Student: The target is a nucleoside 2-deoxyribosyltransferase from Bacillaceae, with this sequence: MHTYDWTLNNRATSLQALEKIGQEELAAVKNSDFIIVILPAGKGSHIELGIAIGLGKKIFLYSPNKEVNNLEATSTFYHLPEVNKCYGEVEDLIETVIALTI

The binder is a nanobody, and it starts as: QVQLQESGGGLVQSGGSLRLSCAASRNISYFAAIGWYRQAPGNQRELVASIHRDGRTIYVDSVKGRFTISRDIAENTVYLQMNSLNPEDTAVYYCKGLDNENNQANFYWGKGTQVTVSS

This is the structural model for those sequences.
């Protein structure tokens, strides 16, 4: 799975549009074999991380700037066993996902 | 500190064979994946072959049927048997290991060994 930024900004024109987007994002997490979260990330990605943890999904947390190691910026949830931290280049992330999911 | 050391490179005629070795300073079953990359002058480094902890192997299409990755866990060594070599296989070959110690991806690179295939 090599989706990059597939959850980019959509202009929501109504509350009903926001609900639809949210339902689609939740369904995507539920149907996924694994989840990739790219740091730095926004509010939505962090909520998705929490959902993925709660569902027991395998998670790859890509932190190219190593934010996960900064005690002032990190989250305790990043350090749970189901969260697999990856640094380096995007190729390194892809290799890690392949090694740990197949 | 994990270290990887390649050997077995050299000059070989087109159609010939070489076997590369990658000796690890740690038990190779520790790695989630370990394998070979190559870089020819002026090109990006590319995957050649990889062997995963469970024994699964991956090959780039250009080497399938000609190259075989294998391992000897007792000797902590990964091998790349290269047959039917052609000049396009000329490159520096690097051993690369991946582990997932403490739920983070860690990568280790060897220093590389030169393979030169003459026509």
């Amino acid at each position: 799975m090599h989706t990059y930024d597939w959850t980019l900004n959509n202009r929501a024109t109504s509350l009903q549009a926001l609900e639809k987007i949210g339902q689609e994002e939740l369904a995507a997490v539920k149907n996924s074999d694994f989840i990739i979260v790219i740091l730095p990330a926004g509010k939505g990605s962090h909520i998705e991380l929490g959902i993925a943890i709660g569902l027991g999904k395998k998670i790859f947390l890509y932190s190219p700037n190593k934010e996960v190691n900064n005690l002032e910026a990190t989250s305790t949830f990043y350090h749970l066993p189901e969260v697999n931290k990856c640094y380096g280049e995007v190729e390194d992330l892809i290799e890690t996902v392949i090694a740990l999911t197949i | 500190q994990v270290q990887l050391q390649e050997s077995g490179g050299g000059l070989v005629q087109s159609g010939g064979s070489l076997r590369l070795s990658c000796a690890a300073s740690r038990n190779i079953s520790y790695f989630a994946a370990i394998g070979w990359y190559r870089q020819a002058p002026g090109n990006q480094r590319e995957l050649v072959a990889s062997i995963h902890r469970d024994g699964r192997t991956i090959y780039v299409d250009s080497v399938k049927g000609r190259f075989t990755i294998s391992r000897d866990i007792a000797e902590n060594t990964v091998y790349l048997q290269m047959n039917s070599l052609n000049p396009e296989d000329t490159a520096v070959y690097y051993c690369k290991g991946l582990d997932n110690e403490n739920n983070q991806a860690n990568f280790y690179w060897g220093k590389g060994t030169q393979v030169t295939v003459s026509s």

How does it sit on the target?

Tutor: Mostly through its CDR3 loop. Numbering sequentially along each chain, binder N103 and A105 form backbone hydrogen bonds with target K85, on a strand, while binder N100 and Q104 hydrogen-bond to target N84 and Y87, respectively. On a target helix, acidic D92 and E95 form salt bridges with binder K96, and E95 also meets binder Y37, L98 and F107. From CDR2, H52 lies against target I98 and A99, and R56 reaches target I102. All the structures and changes in binding here are predictions, not measurements.

Student: What does the first trial, F to G at position 107 in CDR3, do?

Tutor: It is predicted to weaken binding greatly. The ring rests against target D92 and E95, and with glycine the binder has no reliable placement. Losing the side chain probably both uncovers the helix and loosens the loop.

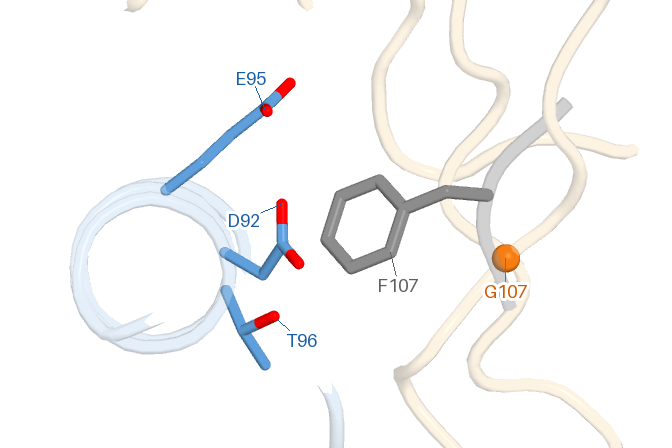
F to G at position 107, with the old side chain gray, the new residue orange, and target D92, E95 and T96 blue. Only one of the repeated predictions is pictured each time, with dashes for its possible hydrogen bonds; the description keeps to bonds found in a majority of the models.

Student: What about L to S at position 98 with N to F at position 103, both in CDR3?

Tutor: The pair is strongly disfavored by the calculation. Originally, binder L98 touches target E95, and N103 touches target P81 beside its backbone bond to K85. The variant's pose is uncertain, and this trial cannot separate the two edits.

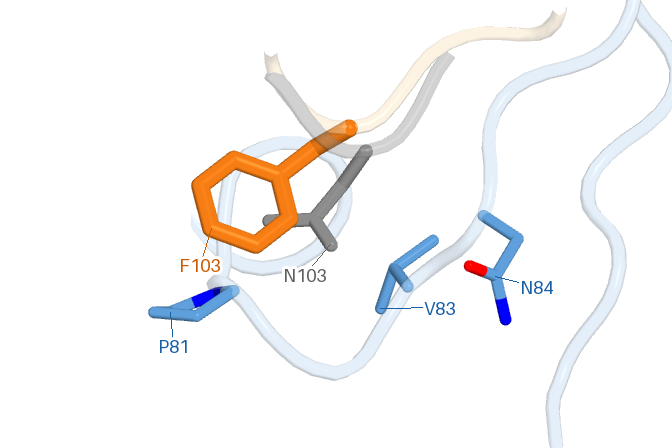
N to F at position 103, with target P81, V83 and N84.

Student: And L to V at position 98 alone?

Tutor: The modelled interaction gets much weaker, and no dependable pose emerges. Valine is still hydrophobic, but it is shorter and branches nearer the backbone, so leucine's reach toward target E95 may matter.

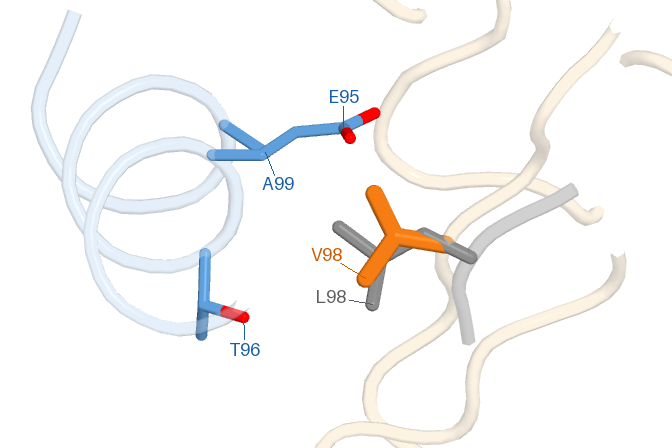
L to V at position 98, with target E95, T96 and A99.

Student: How does Q to E at position 104, in CDR3, fare?

Tutor: It is predicted to be neutral. Glutamate keeps the hydrogen bond and packing with target Y87 but loses contact with K85, while binder N103 gains a hydrogen bond to the backbone of target P81. These shifts may offset each other, and the edit is not kept.

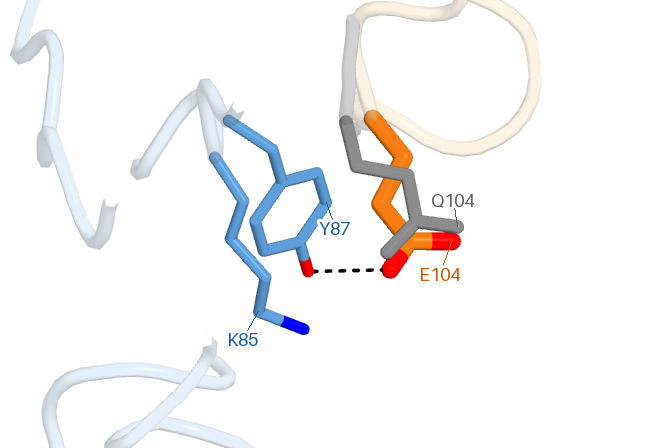
Q to E at position 104, with target K85 and Y87.

Student: What happens with I to L at position 58, in CDR2?

Tutor: Predicted binding is essentially unchanged. Either side chain only grazes target I98, so rearranging its branches probably matters little. Isoleucine stays.

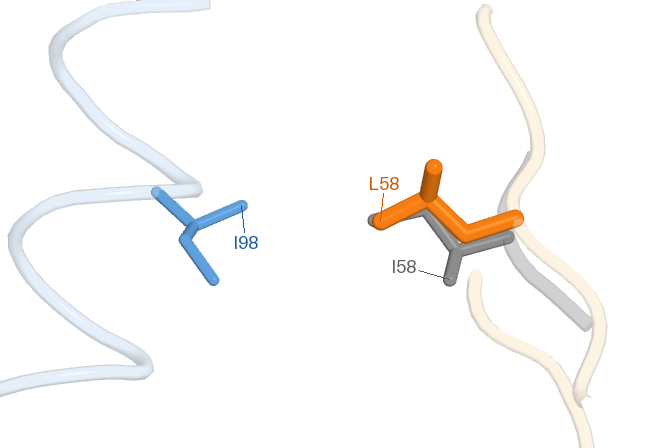
I to L at position 58, with target I98.

Student: And N to K at position 100, in CDR3?

Tutor: That is predicted to be strongly deleterious. Asparagine hydrogen-bonds to target N84 and touches target L100. Lysine is longer and charged, but its variant cannot be placed with confidence, leaving the cause unclear.

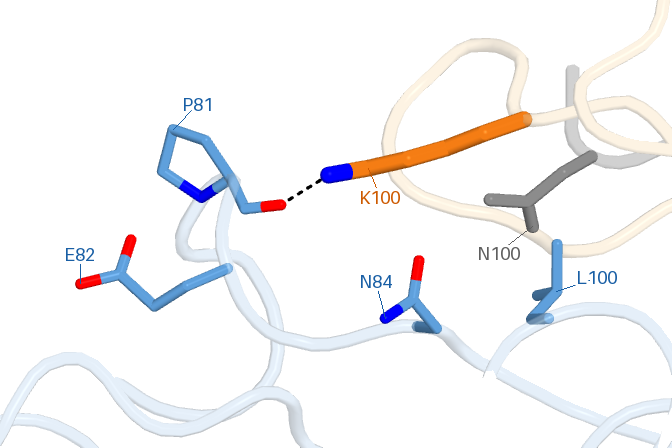
N to K at position 100, with target P81, E82, N84 and L100.

Student: What about N to H at position 100?

Tutor: The modelled interaction gets weaker, though less drastically than with lysine. The pose is again uncertain. Histidine can form hydrogen bonds, but its ring may not reproduce the small amide's fit beside target N84.

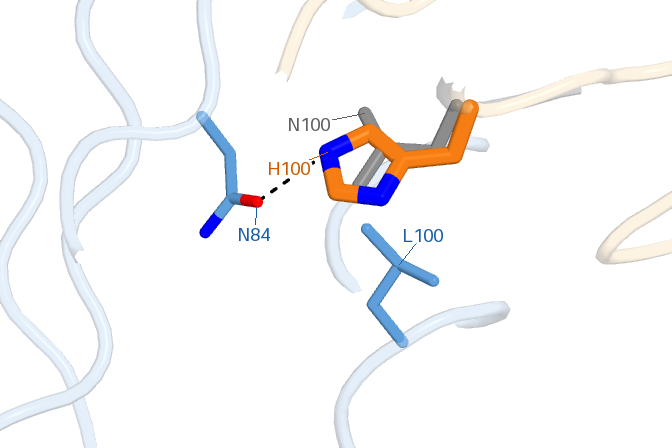
N to H at position 100, with target N84 and L100.

Student: What does N to D at position 103 do?

Tutor: It is predicted to weaken binding sharply, leaving no trustworthy pose. Aspartate is about the same size as asparagine and could in principle keep the backbone bond to target K85, so I suspect its negative charge is unwelcome near target P81.

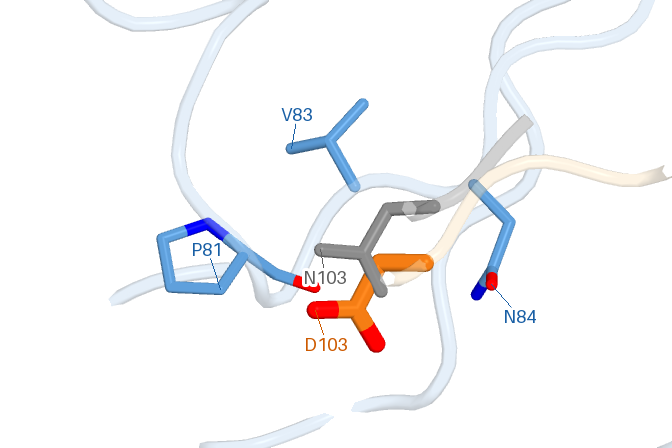
N to D at position 103, with target P81, V83 and N84.

Student: How about D to Y at position 54, in CDR2, with N to W at position 103?

Tutor: The calculation strongly disfavors them. Binder D54 only brushes target I102, whereas N103 sits right against the target strand. Tryptophan might crowd that spot, but with paired edits and an unreliable pose, neither can be singled out.

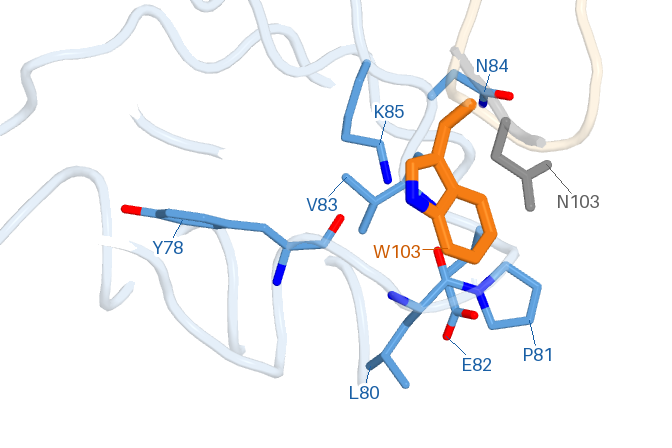
N to W at position 103, with the variant laid onto the earlier design's pose beside target Y78 and L80 through K85.

Student: And D to S at position 54 with A to P at position 105, in CDR3?

Tutor: Together they are predicted to be deleterious, and the binder's placement becomes doubtful. Binder A105 nestles against target C86 and T96 and pairs its backbone with K85. Proline lacks a backbone amide hydrogen and could disrupt that pairing, though the serine may contribute too.

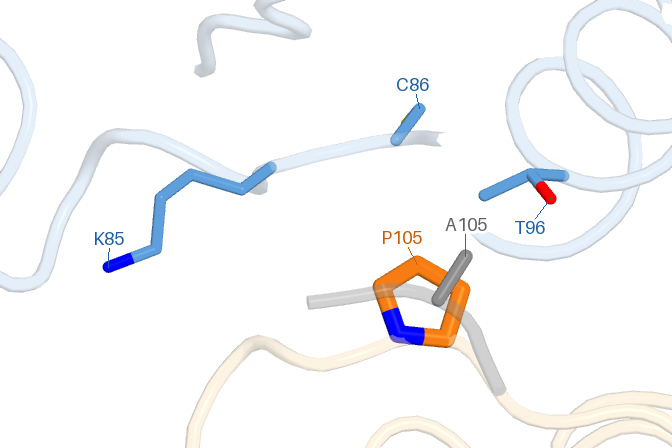
A to P at position 105, with target K85, C86 and T96.

Student: What comes of F to W at position 107?

Tutor: The modelled interaction gets stronger, and this replaces the starting design as the best design so far. Tryptophan keeps the contacts with target D92 and E95 and adds a hydrogen bond to T96. Binder Y37, L98 and N103 also gain contacts, while Q104 loses its packing against target Y87. Considering glycine too, this site seems to suit a large ring, especially one that can donate a hydrogen bond.

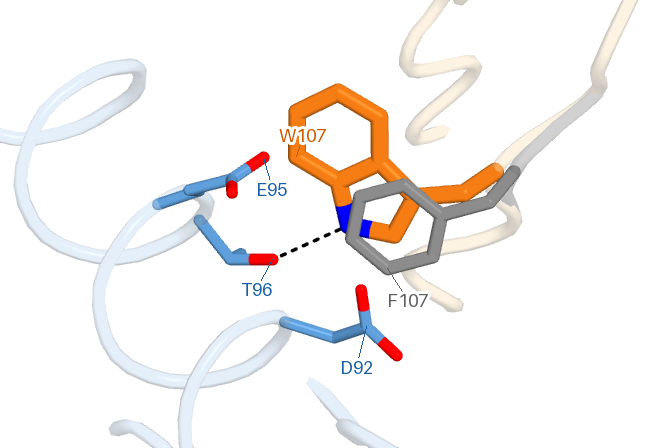
F to W at position 107, with target D92, E95 and T96.

Student: With W107 in place, what about N to K at position 100 plus N to L at position 102?

Tutor: This CDR3 pair is predicted to weaken binding and is dropped. Lysine keeps the hydrogen bond to target N84 and lies against target N84 and L100, while position 102 only skims target K85 either way. However, binder A105 loses its packing with target C86 and T96, which suggests a less snug loop.

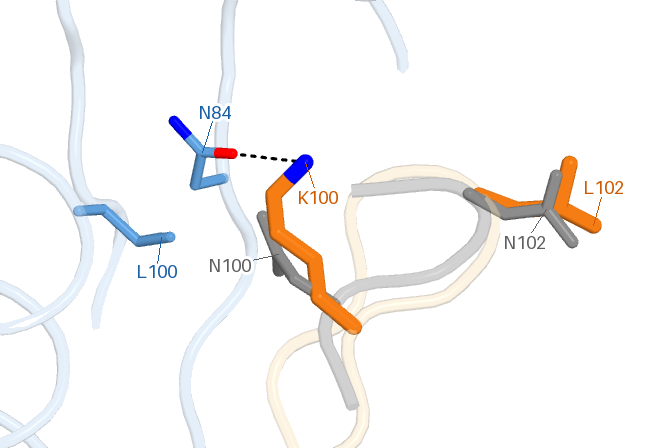
N to K at position 100 and N to L at position 102, with target N84 and L100.

Student: How does H to Y at position 52, in CDR2, fare?

Tutor: It is predicted to be beneficial and joins W107 in the best design so far. In the W107 design, histidine makes only light contact with target I98 and A99. Tyrosine settles against both, and its larger ring plausibly covers this hydrophobic patch better.

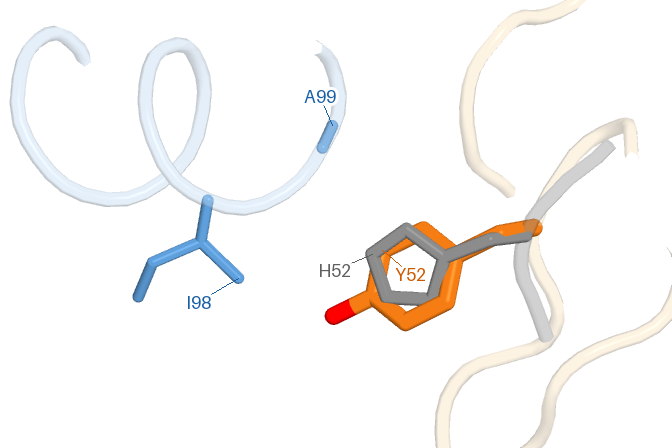
H to Y at position 52, with target I98 and A99.

Student: What about A to P at position 32, in CDR1, with Q to D at position 104?

Tutor: The pair is favored by the calculation, and both edits carry forward. Proline presses against target L100, which alanine hardly reaches. Aspartate keeps the hydrogen bond to target Y87, packs against it, and forms a salt bridge with target K85. Binder N106 also gains contact with Y87, while A105 loses contact with target T96. Either edit, or both, could account for the gain.

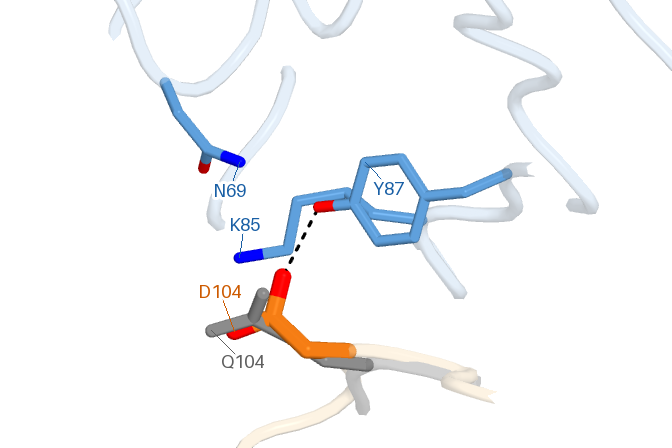
Q to D at position 104, with target N69, K85 and Y87.

Student: And A to S at position 33, in CDR1?

Tutor: The modelled interaction stays about the same, so alanine remains. Both small residues lie at the fringe of target A99, and the hydroxyl finds no new partner on the target.

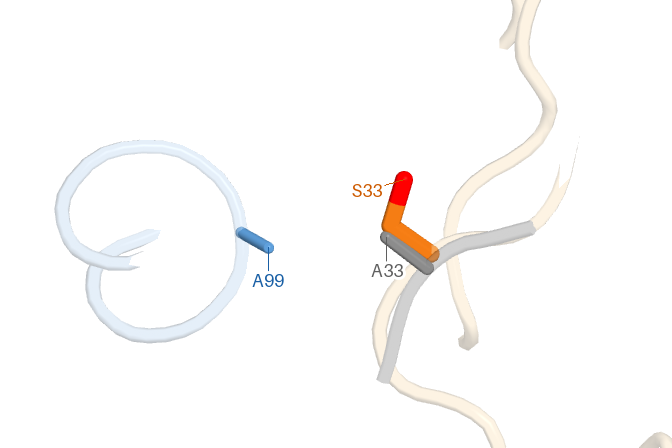
A to S at position 33, with target A99.

Student: What does I to R at position 58 do?

Tutor: It is predicted to be neutral and is not kept. Isoleucine has no steady target contact here, whereas arginine forms a salt bridge with target E95 and touches I98. Binder S50 and Y52 gain hydrogen bonds to E95 too. But binder Y37 loses its hydrogen bond to E95, K96 loses its salt bridge there, and Y52 leaves target I102. The glutamate seems simply to trade partners.

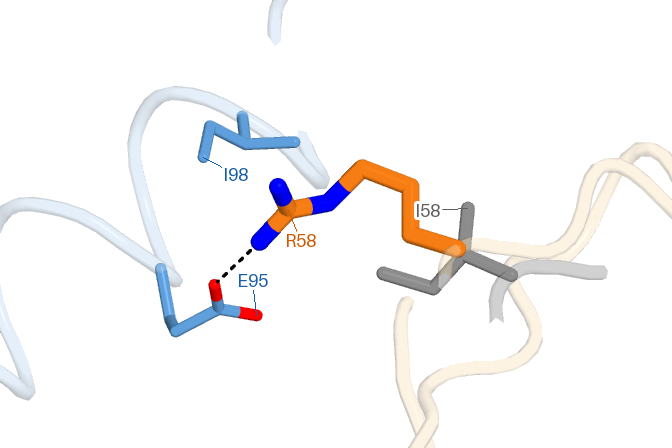
I to R at position 58, with target E95 and I98.

Student: How about A to P at position 33?

Tutor: The modelled interaction gets much weaker. Proline makes closer contact with target A99 than alanine does, so the contacts do not explain this. Since serine is tolerated, proline's backbone constraints may be the trouble.

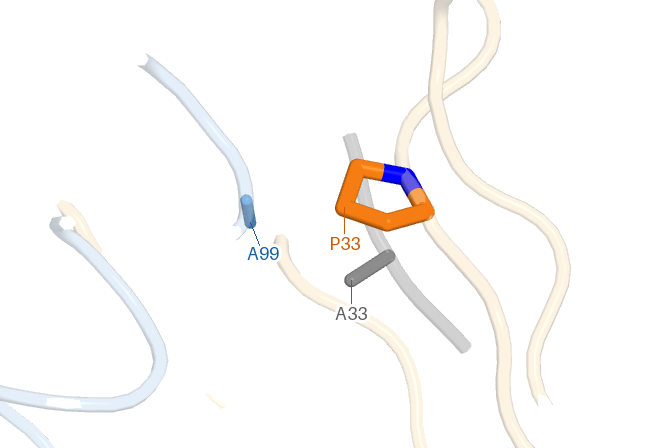
A to P at position 33, with target A99.

Student: And D to T at position 104?

Tutor: It is disfavored by the calculation, so aspartate stays. Threonine still touches target Y87 but loses the hydrogen bond to it and the salt bridge with target K85. Binder N106 also loses Y87, although A105 regains target T96. This suggests that aspartate's polar contacts contribute.

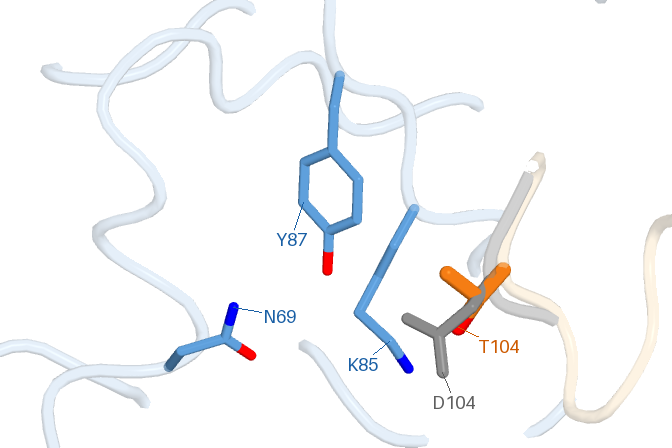
D to T at position 104, with target N69, K85 and Y87.

Student: Which design is best overall?

Tutor: The one combining A to P at position 32, H to Y at position 52, Q to D at position 104 and F to W at position 107. Its modelled interaction is far stronger than the starting design's, and its interface is predicted with confidence.

Its sequence is: QVQLQESGGGLVQSGGSLRLSCAASRNISYFPAIGWYRQAPGNQRELVASIYRDGRTIYVDSVKGRFTISRDIAENTVYLQMNSLNPEDTAVYYCKGLDNENNDANWYWGKGTQVTVSS

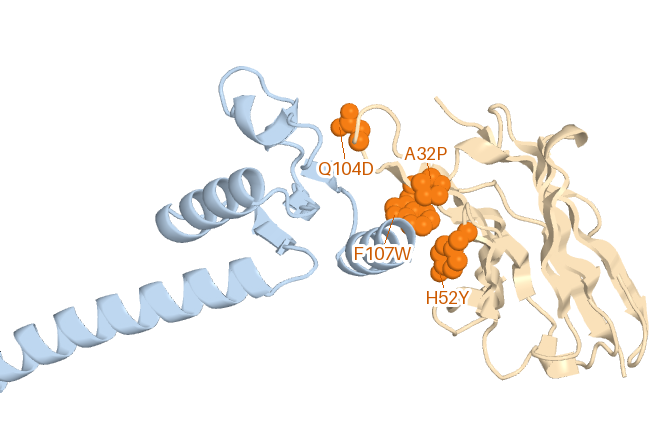
The whole final complex, with the target pale blue, the binder pale orange, and side chains that differ from the start as orange spheres.

Student: So what does this target want from a binder?

Tutor: At the acidic part of the target helix, the predictions favor tryptophan at binder position 107, covering D92 and E95 and hydrogen-bonding to T96, with leucine at 98 alongside. Binder K96 and Y37 supply polar partners there, though no trial tests them. At the helix's hydrophobic end, tyrosine is favored at binder position 52. Proline at 32 touches target L100, but its own contribution is not isolated.

Along the target strand, the predictions favor keeping binder N103 and A105 paired with the K85 backbone, asparagine at 100 for target N84, and aspartate at 104 for target K85 and Y87. Charge alone may not suffice at 104, since glutamate is predicted to be neutral in the starting design.

They disfavor glycine at binder position 107, valine at 98, lysine or histidine at 100, aspartate at 103, threonine at 104 and proline at 33. Large rings at 103 and proline at 105 are also suspect, though seen only in paired edits. Another salt bridge to target E95 brings no predicted gain when it displaces existing partners.